Client: The target is a thioredoxin family protein from a Margulisiibacteriota bacterium, and the binder is a 67-residue minibinder.
Target sequence: MIKIEVVGTESEEQQDMLRNVHHAIHELKLEAEVDEITDVNEIADRFGMVVTPAIFVNGKLKCQGHIIDVEKIKECLKEVK
Starting binder: SESPPERLRKAARFWIRVMLEREDPREAFEALLKKLREQRPERFGMPEEDFEEILEEAEEIFEELLA

Predicted structure:
């Protein structure tokens, strides 16, 4: 089971990123756990200085600093085994 | 659109202000930098030299705001 962490403060970009992640999971028919991390202190302690919005897959940073579309997210998810 | 160095500089300023609100700002900022240096510069879309320059700038900004 893939663990996906969508990291960032509340914003329209963060919400769009989260929707794109759920969409990509659905299209790939993956079994995944999606968590959203929005508390700035938790982000700093767990992830350090990330450029939000950011996506971690199984603890590895895959994308940060801008929203990415569903197709790009799907590519990132296919790289995980 | 912003270049990766511009994005990192903006993120650094944001995170510095978050760290300034912590109980021990210096300890928090040092821990933040340690985690950042453990990451690979290519994940930020820039050469290591540019990455290190931005971290040094962030340290200077932090010290100015803490004073």
């Amino acid at each position: 089971m893939i663990k996906i962490e969508v990291v960032g403060t509340e914003s329209e970009e963060q919400q769009d990123m989260l929707r794109n992640v759920h969409h990509a999971i659905h299209e790939l028919k993956l079994e995944a756990e999606v968590d959203e991390i929005t508390d700035v202190n938790e982000i700093a302690d767990r992830f350090g200085m990330v450029v939000t919005p950011a996506i971690f897959v199984n603890g590895k940073l895959k994308c940060q600093g801008h929203i990415i579309d569903v197709e790009k997210i799907k590519e990132c998810l296919k790289e995980v085994k | 659109s912003e270049s990766p160095p511009e994005r990192l500089r903006k993120a650094a300023r944001f995170w510095i202000r978050v760290m300034l609100e912590r109980e021990d700002p210096r300890e928090a900022f040092e821990a933040l930098l340690k985690k950042l240096r453990e990451q690979r510069p290519e994940r930020f879309g820039m050469p290591e030299e540019d990455f290190e320059e931005i971290l040094e700038e962030a340290e200077e900004i932090f010290e100015e705001l803490l004073a």

Consultant: Structures and outcomes here are all computed, not measured, so real binding may differ from what the models predict.

Client: The first variant pairs Ala12Leu, on the binder's helix 1, with Leu36Gly, on helix 2. Ala12 only grazes the target's Met49, while Leu36 packs against it. Would ordering Ala12Leu plus Leu36Gly give me a better binder than I have now?

Consultant: Yes, a better binder is predicted, and both substitutions carry forward. Leu12 now packs on the target's Met49, Gly36 hardly reaches it, and binder Leu55 joins in from helix 3. Binder Leu32 loses target Ala44, and Lys35 loses its hydrogen bond to the backbone of Asp45. The larger nonpolar side chain at 12 probably helps, though the pair is not separated.

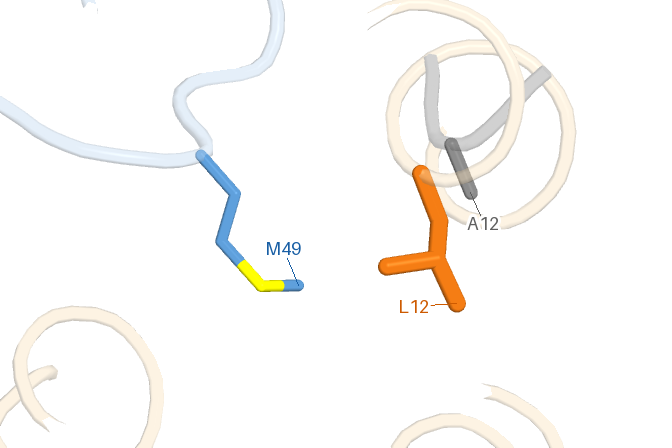
Binder substitution Ala12Leu beside the target's Met49, with the old side chain in gray, the new one in orange and the target in blue. Each close-up shows one of several predicted models, with close polar atoms joined by dashes; a bond that most other predictions lack is treated as absent in the text.

Client: Next, Arg7Asn on helix 1 and Leu32Ser on helix 2. Arg7 makes slight contact with the target's Val51, Gly65 and His66; Leu32 packs on its Gly48 and Met49. Does the Arg7Asn plus Leu32Ser variant enhance binding of the binder to the target?

Consultant: No, predicted binding is about unaltered, and the running best stays. Asn7 has no lasting target contact. Ser32 still packs on the target's Met49 and hydrogen-bonds to the backbone of Ala44 and Met49. The binder shifts in its modelled pose: Met19, Phe29 and Leu33 reach Met49, while Leu12 leaves it, Ala11 leaves Val51 and Trp15 loses its hydrogen bond to the Val50 backbone. These gains and losses plausibly offset each other.

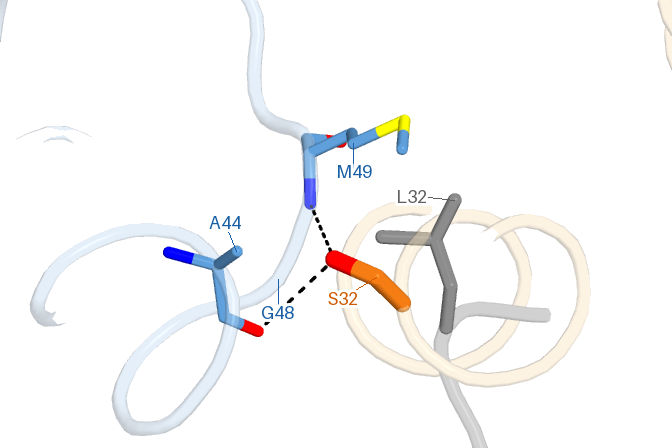
Binder substitution Leu32Ser near the target's Ala44, Gly48 and Met49.

Client: Now Phe14Gly on helix 1, with Arg22Lys in the loop after it. Phe14 packs on the target's Val40; Arg22 hydrogen-bonds to Asn41 and forms a salt bridge with Asp45. Is it correct to say that the Phe14Gly plus Arg22Lys variant outperforms the running best in binding the target?

Consultant: Incorrect; it is predicted to underperform by a wide margin. The model offers no dependable pose, so new contacts can't be read. Glycine removes the aromatic group facing target Val40, a likely cost. Lys22 keeps the positive charge, but its own effect isn't isolated.

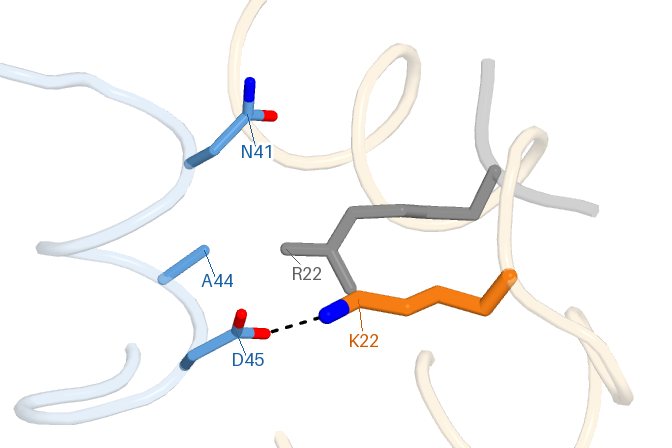
Binder substitution Arg22Lys near the target's Asn41, Ala44 and Asp45.

Client: Sorry for my English, but I want to ask: after the Val18Asn, Lys35Phe and Leu55Asn substitutions, is the binding to the target going down? Val18, on helix 1, just brushes the target's Asn41; Lys35, on helix 2, packs on Gly48; Leu55, on helix 3, packs on Met49.

Consultant: Yes, it goes down, and the predicted drop is large. Again the placement is too uncertain to assign contacts. Phe35 gives up a positive charge close to the target's Asp45, which may hurt, but three changes arrive together and none can be blamed alone.

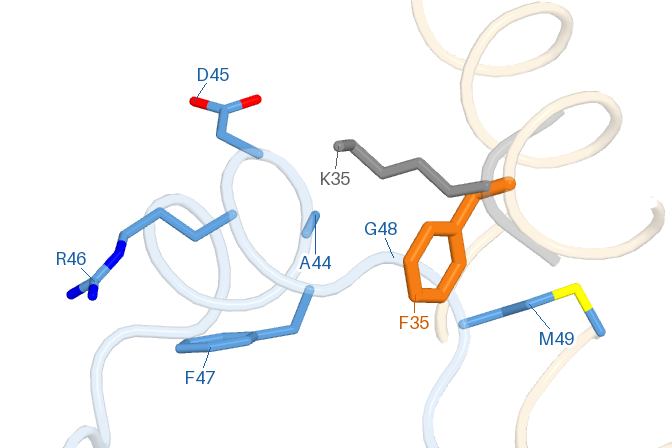
Binder substitution Lys35Phe, laid onto the earlier design's pose, near the target's Ala44, Asp45, Arg46, Phe47, Gly48 and Met49.

Client: What about Trp15Ile on helix 1, with Pro47Ser in a loop? Trp15 packs on the target's Val40, Ile43, Ala44 and Met49 and hydrogen-bonds to the backbone of Val50. Pro47 has no steady contact. Would ordering this variant give me a better binder than I have now?

Consultant: No, a worse binder is predicted. The modelled pose is unreliable, so I can't say what Ile15 touches. Losing the broad aromatic side chain is a reasonable suspect, since Pro47 wasn't touching the target.

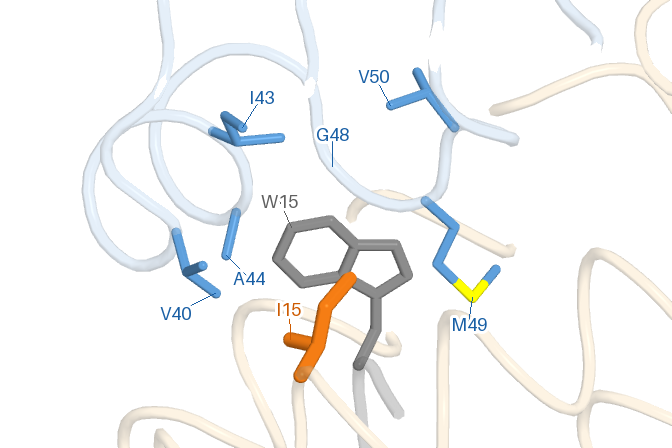
Binder substitution Trp15Ile near the target's Val40, Ile43, Ala44, Gly48, Met49 and Val50.

Client: Same position, different residue: Trp15Phe, together with Arg7Gln. The running best still has Trp15 in that pocket and Arg7 lightly touching the target's Val51, Gly65 and His66. Does this variant enhance binding of the binder to the target?

Consultant: Yes, it is predicted to enhance binding, and Gln7 and Phe15 carry forward. Phe15 packs on the target's Ile43, Ala44, Met49 and Val50, giving up Val40 and the hydrogen bond. Gln7 packs on Val51. Binder Arg22 now packs on Asn41, Arg43 hydrogen-bonds to the backbone of Phe47, and Phe44 moves from Val51 and Gln64 to Met49. Phenylalanine probably works because it stays aromatic and nonpolar, though Arg7Gln may contribute.

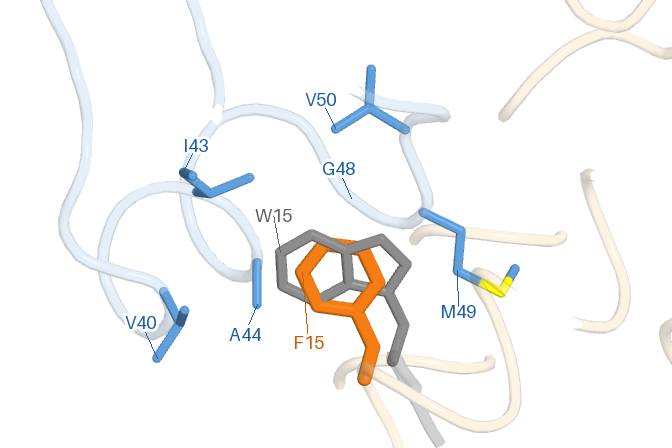
Binder substitution Trp15Phe near the target's Val40, Ile43, Ala44, Gly48, Met49 and Val50.

Client: Then Leu12Met on helix 1 and Leu55Glu on helix 3; both leucines pack on the target's Met49. Is it correct to say that this variant outperforms the running best in binding the target?

Consultant: Incorrect; predicted performance is roughly on par, so the running best stays. Met12 keeps its packing on the target's Met49, as one nonpolar side chain replacing another plausibly would, while Glu55 has no steady contact. Leu32 gains Ala44. Arg22 stops packing on Asn41, Gln39 loses a hydrogen bond to the Phe47 backbone, and Arg43 loses its backbone hydrogen bond to Gln64.

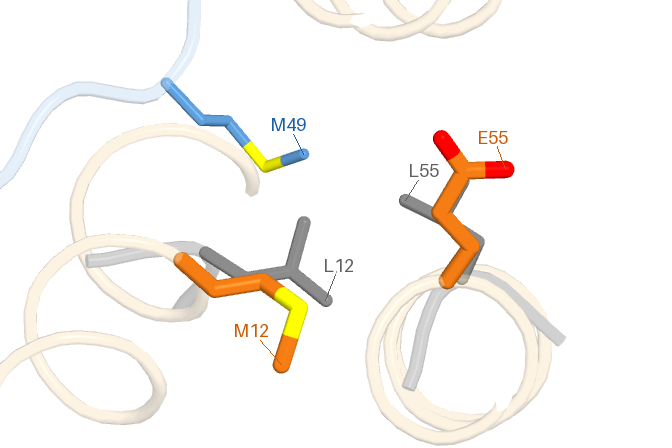
Binder substitutions Leu12Met and Leu55Glu near the target's Met49.

Client: Sorry for my English again: after Ala11Ile on helix 1 and Lys35Arg on helix 2, is the binding to the target going down? Ala11 packs on the target's Val51 and Lys35 on its Gly48.

Consultant: Yes, it goes down, by a large predicted margin. Yet Ile11 still packs on the target's Val51, and Arg35 packs on Arg46 and Gly48 while hydrogen-bonding to the backbone of Asp45 and Arg46. Arg22 loses its packing on Asn41, and Arg43 its hydrogen bond to the Phe47 backbone. Those losses hardly explain so big a fall; extra bulk at 11 is only a possibility.

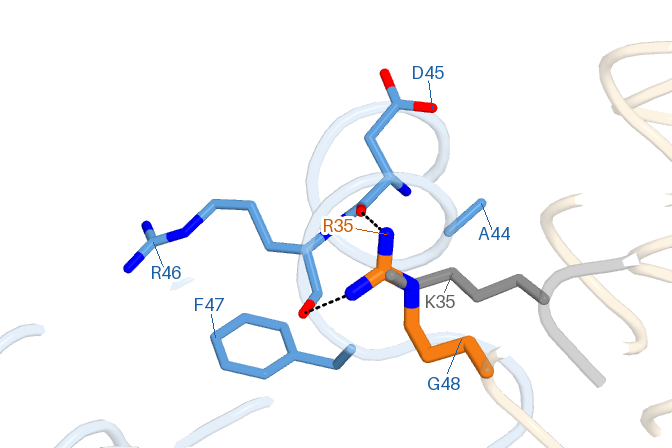
Binder substitution Lys35Arg near the target's Ala44, Asp45, Arg46, Phe47 and Gly48.

Client: Consider Ala11Phe and Phe14Tyr on helix 1, plus Phe44Leu in a loop. Ala11 packs on the target's Val51, Phe14 on Thr9 and Val40, and Phe44 on Met49. Would ordering this variant give me a better binder than I have now?

Consultant: No, a worse binder is predicted. Phe11 lands on the target's Ile43 and Ala44, Tyr14 keeps Thr9 and Val40, and Leu44 moves to Val51. Binder Phe15 trades Ile43 for Val40. Leu32 gains Ala44 and Lys35 a hydrogen bond to the Asp45 backbone, but Val18 leaves Val40 and Arg43 loses the Phe47 backbone. The much larger side chain at 11 may displace its neighbours, though the three changes can't be separated.

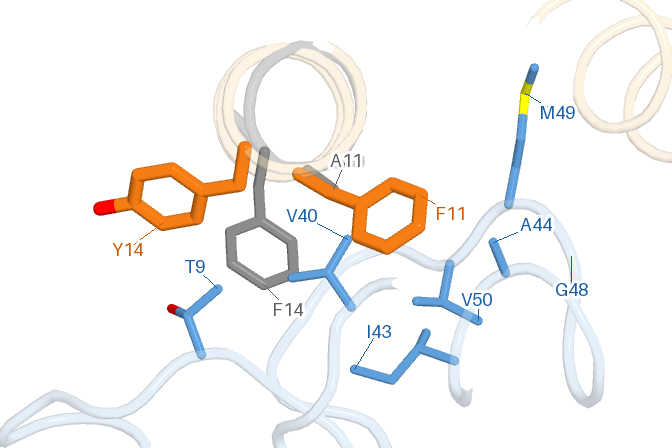
Binder substitutions Ala11Phe and Phe14Tyr, with the old binder laid onto the new pose, near the target's Thr9, Val40, Ile43, Ala44, Gly48, Met49 and Val50.

Client: Two more on helix 1: Gln7Trp and Val18Thr. Gln7 packs on the target's Val51, Val18 on its Val40. Does this variant enhance binding of the binder to the target?

Consultant: No, it is predicted to reduce binding. Trp7 packs on the target's Gly65 and His66 instead, while Thr18 stays on Val40. The pose shifts: Phe15 swaps Ala44 for Val40, and Leu32 gains Ala44 plus a backbone-to-backbone hydrogen bond with Met49. Arg22 loses its packing on Asn41, and Arg43 its hydrogen bond to the Phe47 backbone. Tryptophan's bulk may drive the shift, but that is unproven.

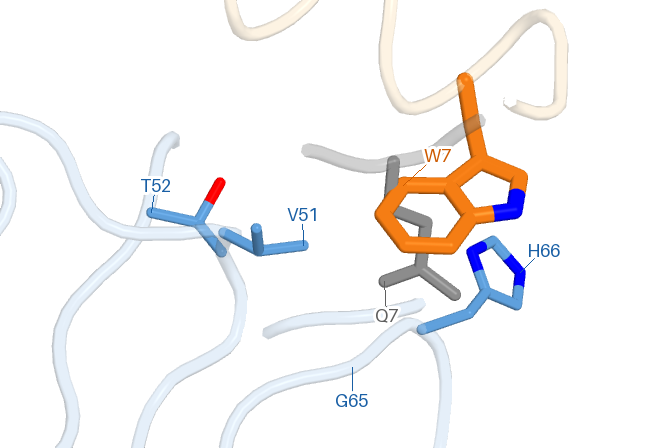
Binder substitution Gln7Trp, with the old binder laid onto the new pose, near the target's Val51, Thr52, Gly65 and His66.

Client: Now Glu2Met near the start of the chain, Lys35Arg on helix 2 and Leu55Val on helix 3. Glu2 has no steady contact, Lys35 packs on the target's Gly48, and Leu55 packs on Met49. Is it correct to say that this variant outperforms the running best in binding the target?

Consultant: Correct; it is predicted to outperform it, and Met2, Arg35 and Val55 carry forward. Met2 packs on the target's Gly65. Arg35 packs on Phe47 and Gly48 and hydrogen-bonds to the backbone of Asp45 and Arg46. Val55 has no steady contact. Lys10 gains Val51, and Arg43 gains Phe56 and a hydrogen bond to the Met49 backbone. Arg35 keeps a positive charge near Asp45, a plausible benefit, but credit is shared.

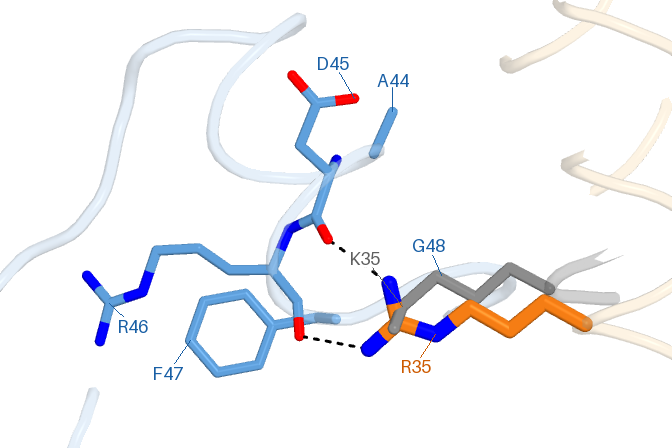
Binder substitution Lys35Arg near the target's Ala44, Asp45, Arg46, Phe47 and Gly48.

Client: Sorry for my English, but after Gln7Leu on helix 1 and Leu32Phe on helix 2, is the binding to the target going down? Gln7 packs on the target's Val51; Leu32 packs on Gly48 and Met49.

Consultant: Yes, it goes down in the prediction. Both new residues keep the old partners, and the noted loss is Lys10's packing on the target's Val51. The contacts don't show which substitution is responsible.

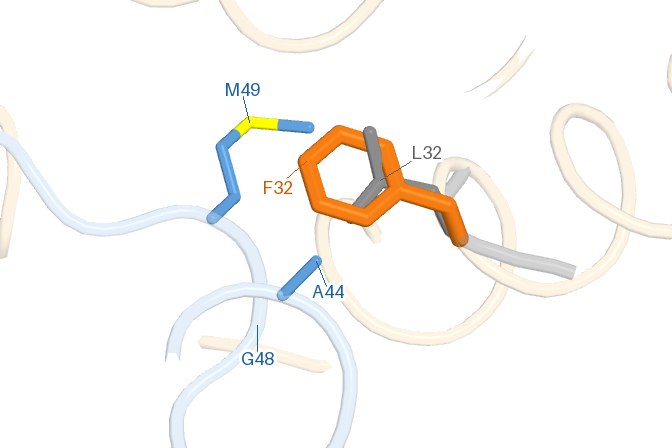
Binder substitution Leu32Phe near the target's Ala44, Gly48 and Met49.

Client: Next, Arg22Ile in the loop and Arg43Lys at the end of helix 2. Arg22 hydrogen-bonds to the target's Asn41 and salt-bridges Asp45. Arg43 packs on Phe56 and Leu61, hydrogen-bonds to the backbone of Phe47 and Met49, and uses its own backbone to bond Gln64. Would ordering this variant give me a better binder than I have now?

Consultant: No, a far worse binder is predicted, with no trustworthy pose to show replacement contacts. Ile22 has no charge to pair with the target's Asp45, a likely cost. Lys43 stays positive, so its share is unclear.

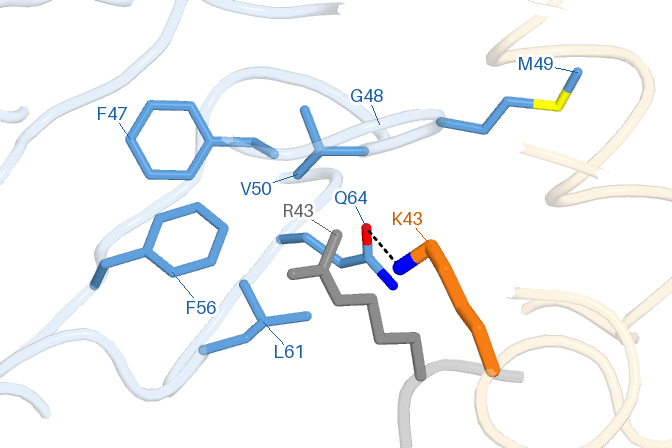
Binder substitution Arg43Lys near the target's Phe47, Gly48, Met49, Val50, Phe56, Leu61 and Gln64.

Client: Then Leu12Glu on helix 1 and Leu32Ile on helix 2. Leu12 packs on the target's Met49, Leu32 on Gly48 and Met49. Does this variant enhance binding of the binder to the target?

Consultant: No, it is predicted to reduce binding. Glu12 still packs on the target's Met49; Ile32 packs on Ala44, Gly48 and Met49 and adds a backbone-to-backbone hydrogen bond with Met49. In a shifted pose, Gln7 hydrogen-bonds to the His66 backbone, Ala11 reaches Val51 and Leu33 reaches Met49. Lys10 leaves Val51, Phe15 leaves Val50, and Arg35 loses the Arg46 backbone. A charged side chain against nonpolar Met49 is the likelier weakness.

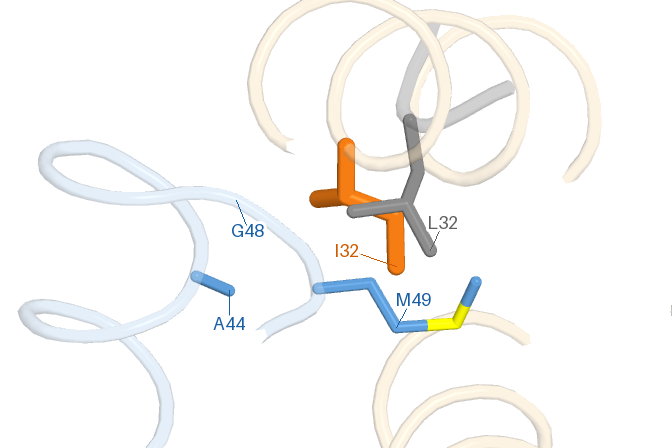
Binder substitution Leu32Ile near the target's Ala44, Gly48 and Met49.

Client: On helix 2, Leu32Asn with Arg35Lys. Leu32 packs on the target's Gly48 and Met49; Arg35 packs on Phe47 and Gly48 and hydrogen-bonds to the backbone of Asp45 and Arg46. Is it correct to say that this variant outperforms the running best in binding the target?

Consultant: Incorrect; it is predicted to underperform badly, and the model can't place it with confidence. Asn32 is more polar than leucine, but Ser32 held level earlier, and Lys35 served in earlier designs. The cause of this collapse stays open.

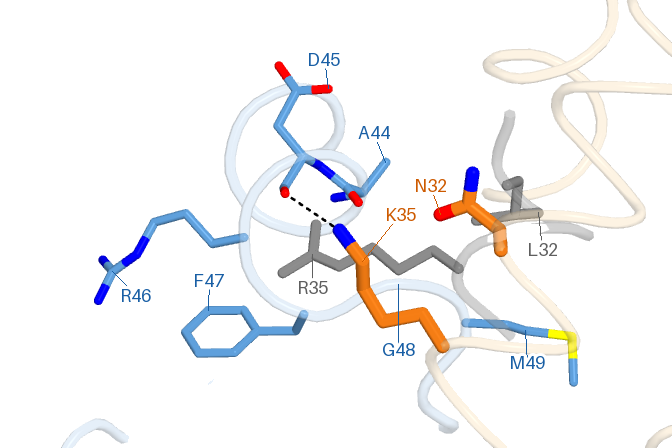
Binder substitutions Arg35Lys and Leu32Asn near the target's Ala44, Asp45, Arg46, Phe47, Gly48 and Met49.

Client: Sorry for my English: after Ala11Gly, Phe15Asp and Leu32Arg, is the binding to the target going down? Ala11 lightly touches the target's Val50 and Val51; Phe15 packs on Ile43, Ala44, Gly48, Met49 and Val50; Leu32 packs on Gly48 and Met49.

Consultant: Yes, it goes down, with a large predicted loss and no reliable pose. Asp15 puts a small, charged group where an aromatic one met a nonpolar patch, probably a serious cost, though the other two changes may add to it.

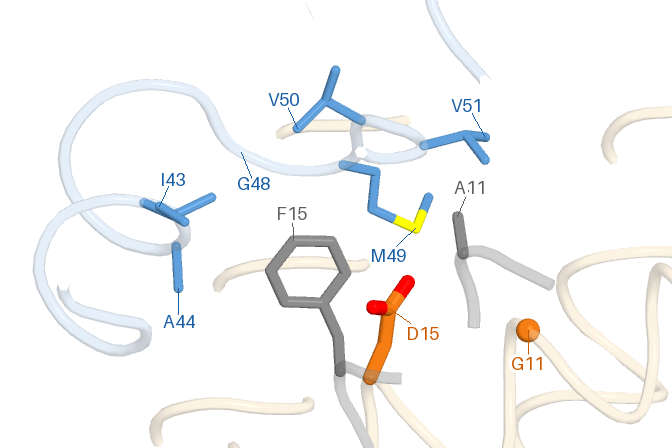
Binder substitutions Phe15Asp and Ala11Gly, laid onto the earlier design's pose, near the target's Ile43, Ala44, Gly48, Met49, Val50 and Val51.

Client: Leu32Phe again, now with Glu60Arg and Glu64Arg on helix 3. Leu32 packs on the target's Gly48 and Met49; neither glutamate has a steady contact. Would ordering this variant give me a better binder than I have now?

Consultant: Yes, a better binder is predicted, and all three substitutions carry forward. Phe32 keeps the target's Gly48 and Met49, and Ala11 gains Val51, while Lys10 leaves Val51 and Phe15 leaves Met49. Arg60 and Arg64 still touch nothing steadily. The target has more acidic than basic residues, so the added positive charge may help at a distance; the contacts can't confirm it.

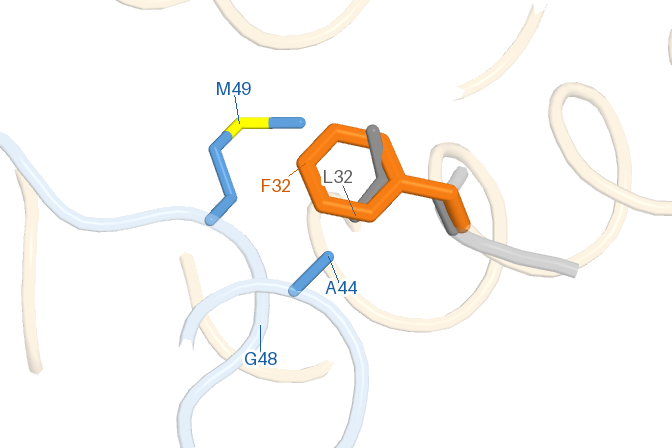
Binder substitution Leu32Phe near the target's Ala44, Gly48 and Met49.

Client: Which design is the overall best?

Consultant: This last variant, predicted to be far better than the starting design. It carries Glu2Met, Arg7Gln, Ala12Leu, Trp15Phe, Leu32Phe, Lys35Arg, Leu36Gly, Leu55Val, Glu60Arg and Glu64Arg.
Final binder: SMSPPEQLRKALRFFIRVMLEREDPREAFEAFLKRGREQRPERFGMPEEDFEEIVEEAERIFERLLA

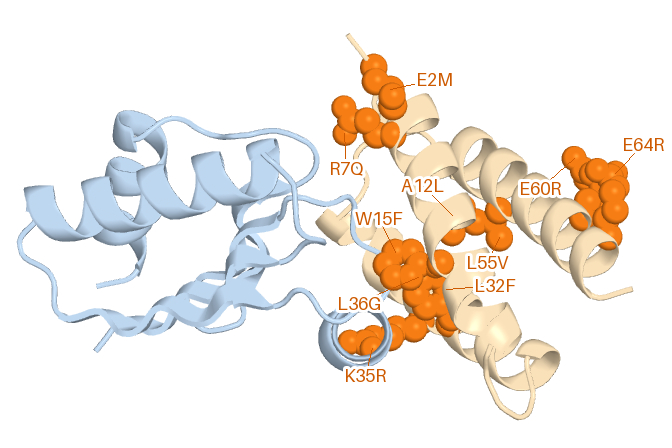
The whole final complex, with the target in pale blue, the binder in pale orange and the side chains changed from the start as orange spheres.

Client: So what does this target want from a binder?

Consultant: The predictions favor a nonpolar face on helix 1. Position 15 wants an aromatic: Phe15 meets the target's Ile43, Ala44 and Val50, and the variants with isoleucine or aspartate there fare worse. Position 12 suits leucine or methionine against Met49; glutamate looks unwise. Phe14 and Val18 cover Val40, and removing the aromatic at 14 looks risky. Keep alanine at 11, since every variant changing it does worse, though always alongside other substitutions. Gln7 is the safer choice beside Val51 than leucine or tryptophan, with the same caution.

On helix 2, position 32 accepts phenylalanine against Gly48 and Met49, but its success depends on what accompanies it. Position 35 favors a positive side chain, with arginine reaching the backbone of Asp45 and Arg46. Keep Arg22 for Asn41 and Asp45, and Arg43 for the backbone of Phe47 and Met49 and the nonpolar Val50, Phe56 and Leu61; variants altering either fall far behind, but never through a single change. Position 55 is more forgiving: valine appears in a better design and glutamate in an equivalent one. Above all, avoid putting acidic groups against the nonpolar patch around Met49.